Changing a nanobody against an L,D-transpeptidase

An aspartate stands out at this site, a negative charge in a loop beside a valine and a glycine. It belongs to the target, an L,D-transpeptidase from Gammaproteobacteria, and the binder is a nanobody. The structures and binding outcomes here all come from computation, and none has been measured.

Target sequence: MNSIHKIFLSSIILILSSCASNGSFFTSGDPDGDGITKGHGYYVKQRTATGNKVFIFDPRHRSWAAYNENGRLVNTGKGSGGKNWCADIGRSCKTKEGTYQVVREGSAECKSGKYPIKTNGGAPMPYCMHFGHEGYAIHASKDVPDDRNASHGCVRVTLKSAKWLNHDFIDVGTTVIIHPYE

Starting nanobody: QVQLQQSGGGLVQAGGSLRLSCAASGRTSSSFKMGWFRQAPGKEREFVGGIRLDKRKTTYADSVRGRFTISRDDAKATVYLQMNSLKPEDTAVYYCATWVLTESRGQLIIEYIWGQGTQVTVSS

Predicted complex (target, then binder):
């Protein structure tokens, strides 16, 4: 219990009242910008090193994890994948579980080639990172709900996360693992 | 199709140096990354280091960082692995690999192409 100490000294101590609480998951900063790193303690810290960076999306937890080429966990954040049901196309939009690879990246101006269906594409997908061969991408969105999967199949992440992923982590050839919904 | 021809390797005393070469031929324009892996007896193949061909950015496994250096000669389509301060635990078959972006039935896929392997033995 440390809040009493911080509260009483707030005239001076609260000038910079941000408090990072603990170690390993905060080394890459706060990728979601909310002071909480979703996925902290959920993902193992070390995977077998394969020489490939790995991005994992877990639709049950609605979070992602990033592992470097040496298999070390370097970041996590919130994410939102495909809906269980998409009324506009009358079927499931779940992001299909499996292992994929990133095949190309786009800039802040990246757009869907498919959505909206009415215009055969054009929906913004800032900092897109396309994976697999079904038109899936990881991209920035202003709508990344914590409690549901909300897309037509792409993995939505926050703008801060998408910038870090696109600029600093993901390369063509990065492995993308989509965990099962159940 | 891209083919990879490796050269170099052999027996060296601990503390010594070797340089491995990996020459790419064929349809190399679709290669975007080249790298080195190694496999010691009884162990799984492990990543050693890699270079992005479009950005010339290098990455190394922790066990070799500071001792191994990857470089590239664009004119020869060749990537080198300079191995310094070699240790007995560096003994392995070394494979180069390249990542090739190919188009199949209107889809982009990534294919790994491997070199034939070369033995490196570091005696104590």

Numbering runs sequentially along each chain, not by an antibody scheme. The aspartate is target Asp171. Each candidate is made from the baseline, the best design so far, and compared with it.

The first candidate puts arginine in place of Lys33, a residue in the binder's CDR1 loop that only grazes target Gly51. The predicted loss is large. No reliable bound arrangement emerges, perhaps because arginine's broad tip needs more room than lysine's. The baseline stands.

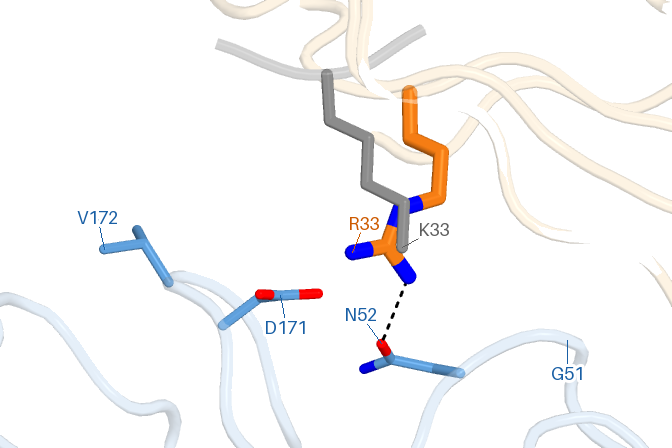
Arginine (orange) replaces binder Lys33 (gray) near target Gly51, Asn52, Asp171 and Val172 (blue). Throughout, dashed lines are the polar contacts of just the one model drawn; only those that persist from model to model count as bonds in the text.

Next comes tyrosine in place of Leu101, in CDR3, where the leucine has no steady target contact. This candidate is predicted to bind more weakly and is set aside. Its placement on the target is uncertain, so crowding by the ring is only a guess.

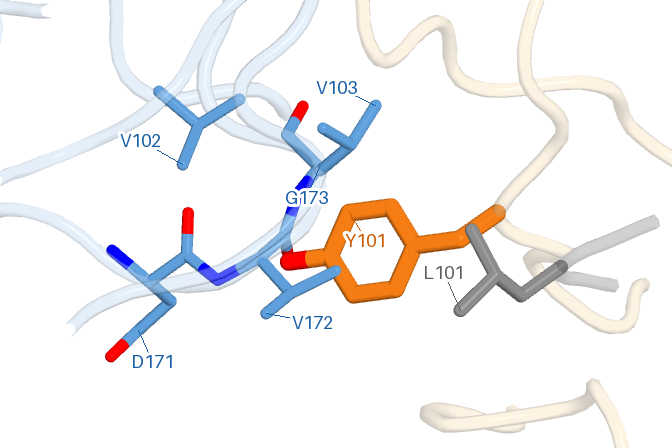
Tyrosine in place of Leu101, overlaid on the earlier pose, near target Val103, Val172 and Gly173.

Threonine in place of Met34 alters a CDR1 residue that also lacks a steady contact. The change is expected to enhance affinity, and Thr34 joins the baseline. Threonine makes no lasting contact either, so the contacts do not explain the gain.

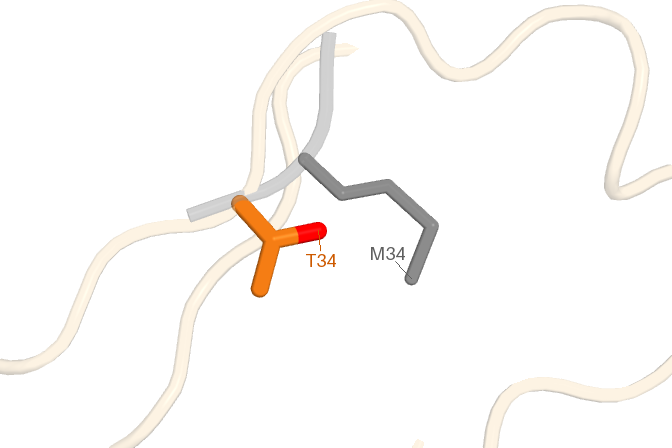
Threonine in place of Met34, with no target residue near enough to draw.

Arginine in place of Lys33 returns on this baseline, where the lysine hydrogen-bonds to target Asn52 and the backbone of target Gly51. The predicted effect is strongly negative, and lysine stays. Again the binder finds no convincing position. Lysine's compact amino group probably fits these partners in a way arginine cannot copy.

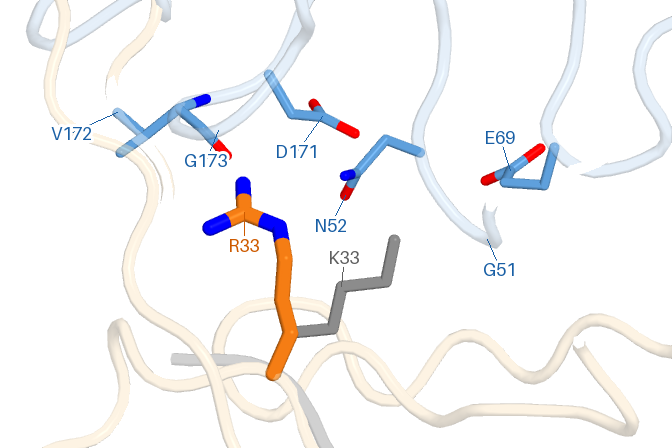
Arginine in place of Lys33, overlaid on the earlier pose, near target Gly51, Asn52, Glu69 and Asp171.

In CDR2, asparagine goes in place of Arg52, which lies against target Asp171 and forms a salt bridge with it. Predicted binding is about the same, so the baseline holds. Asparagine has no steady contact, suggesting that the bridge adds little, as is common for charge pairs exposed to water.

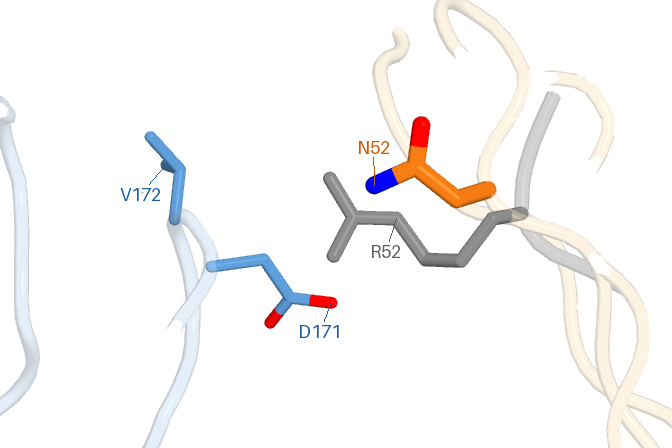
Asparagine in place of Arg52, beside target Asp171 and Val172.

Leucine in place of Phe32 removes a CDR1 ring that rests on target Val172 and Gly173. The predicted effect is neutral, and the change is not kept here. Leucine touches only Val172, so a smaller hydrophobic group seems sufficient.

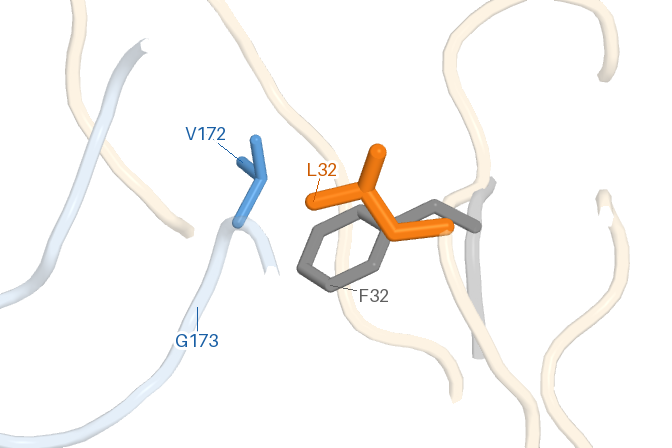
Leucine in place of Phe32, beside target Val172 and Gly173.

Another candidate has tyrosine in place of Thr59, a CDR2 residue lying against target Glu69. It is expected to reduce affinity and is dropped. Tyrosine still meets Glu69, while binder Arg65 moves away from the like charge of target Arg72. Neither explains the loss, though the ring may be too bulky.

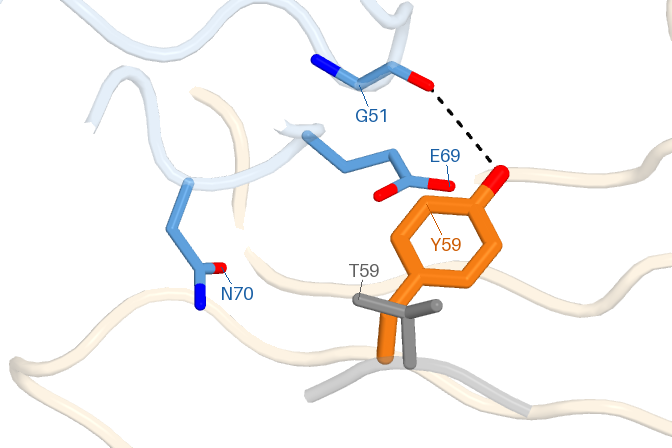
Tyrosine in place of Thr59, near target Gly51, Glu69 and Asn70.

Lysine in place of Arg52 revisits the partner of target Asp171. Predicted affinity holds level, and arginine remains. Lysine keeps the salt bridge but sits near the positive target Lys53. Elsewhere, binder Phe37 gains contact with target Thr50, and binder Arg65 leaves target Arg72. With asparagine also tolerated, this position looks permissive.

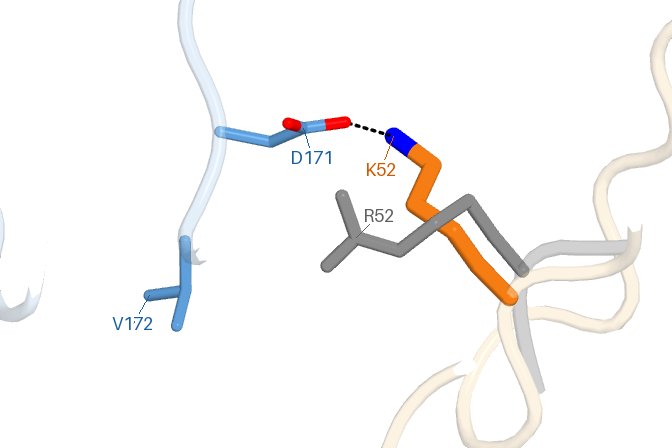
Lysine in place of Arg52, beside target Asp171 and Val172.

Aspartate in place of Leu108 changes a CDR3 residue nestled against target Val103. The candidate is predicted to bind far more weakly and is discarded. No dependable complex is modelled. The likely reason is that a charge gives up water here and gets nothing back from a hydrophobic valine.

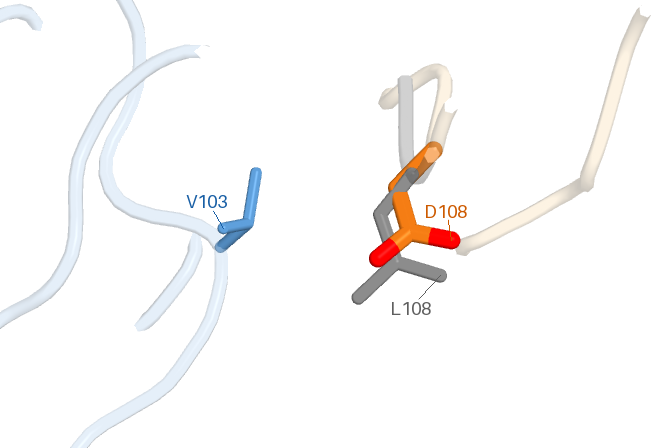
Aspartate in place of Leu108, beside target Val103.

Then comes phenylalanine in place of Leu101, which now brushes target Val103 and Val172. The result is a predicted loss, so leucine stays. The ring settles on target Val172 and Gly173, and binder Trp99 reaches target Gly51, but binder Phe32 loses Val172. Taken with the tyrosine result, this suggests that a ring here crowds its neighbours.

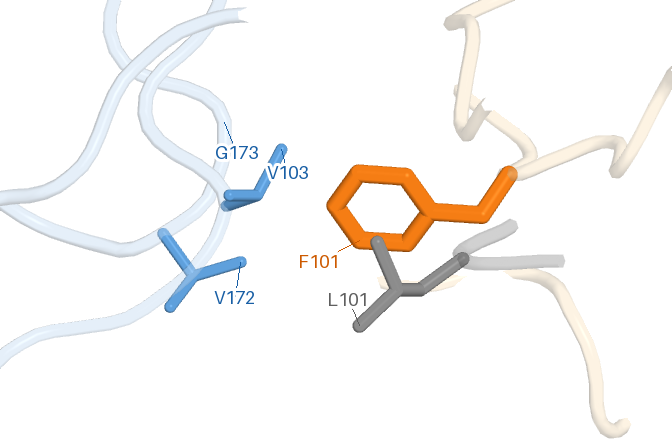
Phenylalanine in place of Leu101, near target Val103, Val172 and Gly173.

Glutamine in place of Tyr112 removes a CDR3 ring that skims target Asn52 and Gln101. The predicted gain is large, and Gln112 enters the baseline. Glutamine has no steady contact, though framework Phe47 of the binder now meets target Ala49. Shedding the ring may let the binder seat better, but the contacts explain little of so large an effect.

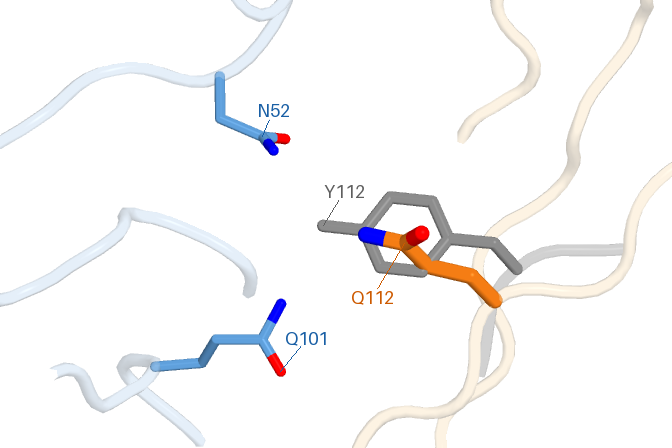
Glutamine in place of Tyr112, near target Asn52 and Gln101.

Three changes now arrive together: leucine in place of Phe32, leucine in place of Trp99 and valine in place of Ile109. Phe32 rests on target Val172 and Gly173; in CDR3, Trp99 grazes target Asn52 and Gln101, and Ile109 leans on target His133. The combination is predicted to bind more tightly, and all three are carried forward.

The binder shifts. Leu32 keeps Val172, Val109 scarcely reaches His133, and Leu99 meets target Phe26. Binder Lys33 and Phe37 also gain Phe26, and Phe37 adds target Phe25. Binder Arg52 and Gln107 lose hydrogen bonds to the backbone of target Val172 and His133 respectively, and binder Ile110 leaves target Val103. Burying the two target rings plausibly outweighs these losses. Leu32 alone was neutral earlier, but no single change can be credited.

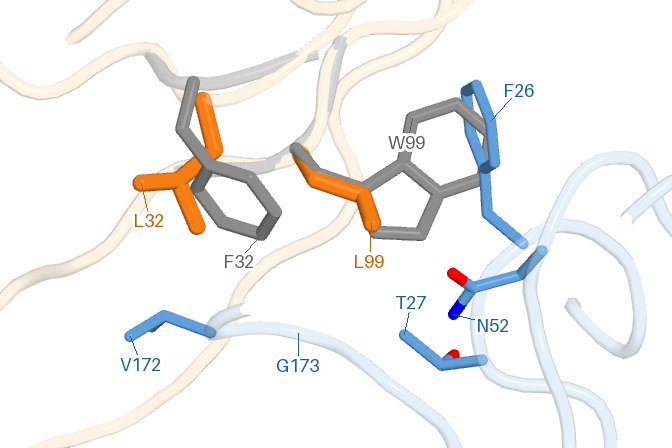
Leucines in place of Trp99 and Phe32, with the old binder overlaid on the new pose, near target Phe26, Asn52, Val172 and Gly173.

The next candidate combines aspartate in place of Ser29, arginine in place of Lys33 and valine in place of Ile110. Ser29, in CDR1, has no steady contact. Lys33 holds target Phe26, Gly51 and Asn52, and Ile110, in CDR3, touches target Thr27, Gln101 and Gly173. The predicted effect is strongly negative, and none is kept.

In a shifted pose, Asp29 stays clear of the target, Val110 retains only Gly173, and Arg33 forms salt bridges with target Glu69 and Asp171, close to target Lys53. Binder Phe37 trades target Phe25 and Phe26 for Gly51, and binder Arg45 loses Phe25. Arginine's earlier results make it a suspect, though this candidate cannot isolate it.

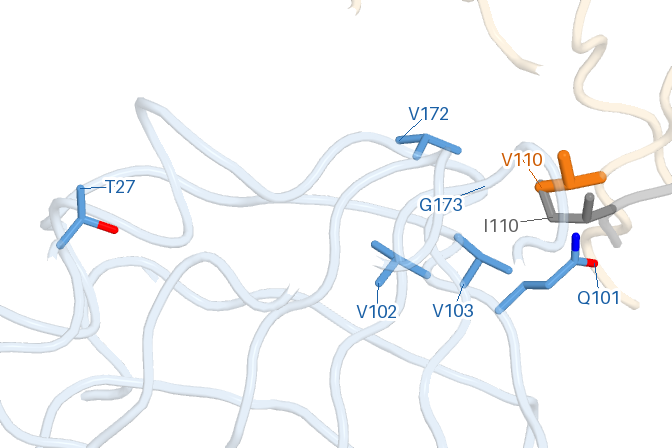
Valine in place of Ile110, near target Thr27, Gln101 and Gly173.

Valine in place of Ile110 is then tried alone, shortening the side chain that touches target Thr27, Gln101 and Gly173. Predicted binding is essentially unchanged, and isoleucine stays. The pose moves, valine keeps Gln101 and Gly173, and binder Trp114 loses target Phe25. Valine is therefore unlikely to account for the preceding loss by itself.

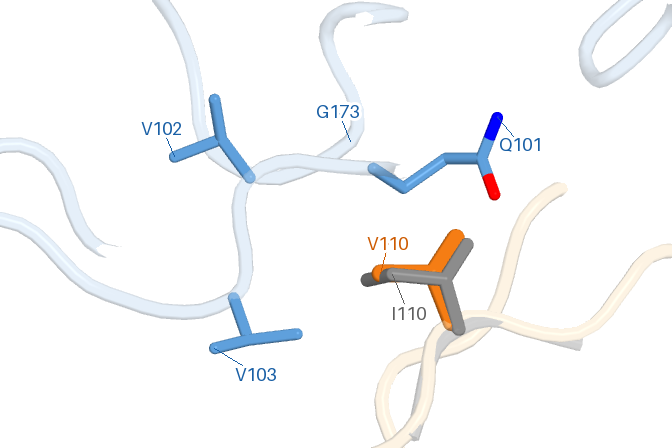
Valine in place of Ile110, with the old binder overlaid on the new pose, near target Gln101 and Gly173.

Arginine in place of Asp54 reverses a CDR2 charge with no steady target contact. There is neither a predicted gain nor a loss, so the baseline stands. Arginine finds no partner either, and the position probably faces solvent.

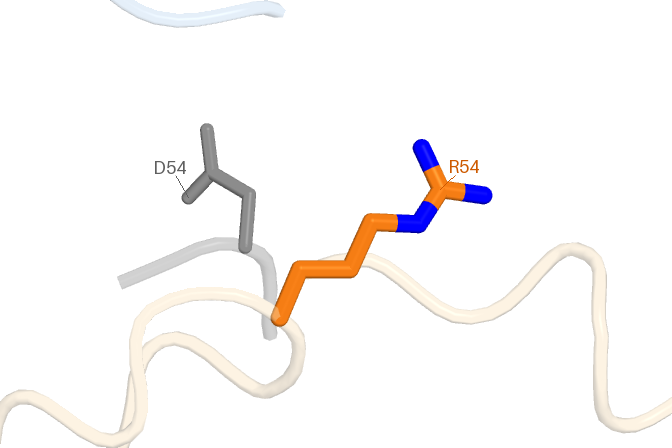
Arginine in place of Asp54, with no target residue close enough to show.

Arginine in place of Thr59 puts a positive charge where threonine meets target Glu69. This is expected to reduce affinity sharply, and threonine stays. Arginine forms a salt bridge with Glu69 but presses against target Lys53. The binder shifts, its Lys33 pairing with target Asp171 and losing target Phe26, while its Phe37 leaves both Phe25 and Phe26. As with tyrosine, size may be the problem, here compounded by repulsion.

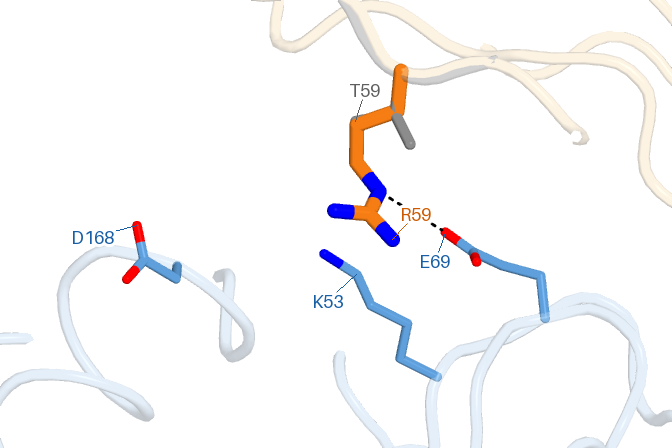
Arginine in place of Thr59, with the old binder overlaid on the new pose, near target Lys53, Glu69 and Asp168.

The best design overall carries Leu32, Thr34, Leu99, Val109 and Gln112. It is predicted to bind far more tightly than the start, with a confidently modelled interface.

Final nanobody: QVQLQQSGGGLVQAGGSLRLSCAASGRTSSSLKTGWFRQAPGKEREFVGGIRLDKRKTTYADSVRGRFTISRDDAKATVYLQMNSLKPEDTAVYYCATLVLTESRGQLVIEQIWGQGTQVTVSS

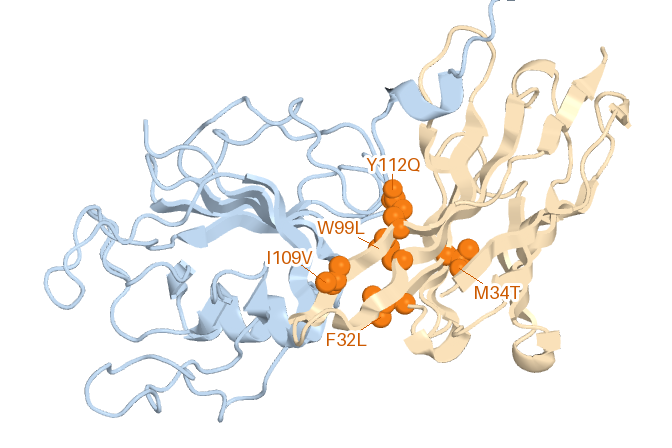
The final complex, with the target pale blue, the binder pale orange and the changed side chains as orange spheres.

The predictions favor a binder that covers target Phe25 and Phe26, here with Phe37, Arg45, Ala97, Leu99 and Trp114, while its Phe47 lies along target Ala49 to Gly51. They favor lysine at binder position 33, hydrogen-bonding to target Gly51 and Asn52, and a small residue at 59 beside target Glu69. Medium-sized hydrophobic side chains suit binder positions 32 and 101 against target Val172, 108 against target Val103, and 110 against target Gln101 and Gly173. Glutamine is preferred to tyrosine at 112, where it ends up hydrogen-bonding to the backbone of target Phe25. Binder positions 52 and 54 appear tolerant.

The predictions disfavor arginine at 33 or 59, rings at 59 or 101, and aspartate at 108. Above all, they give no reward for salt bridges to target Asp171 or Glu69 gained at the cost of uncovering the target's two phenylalanines.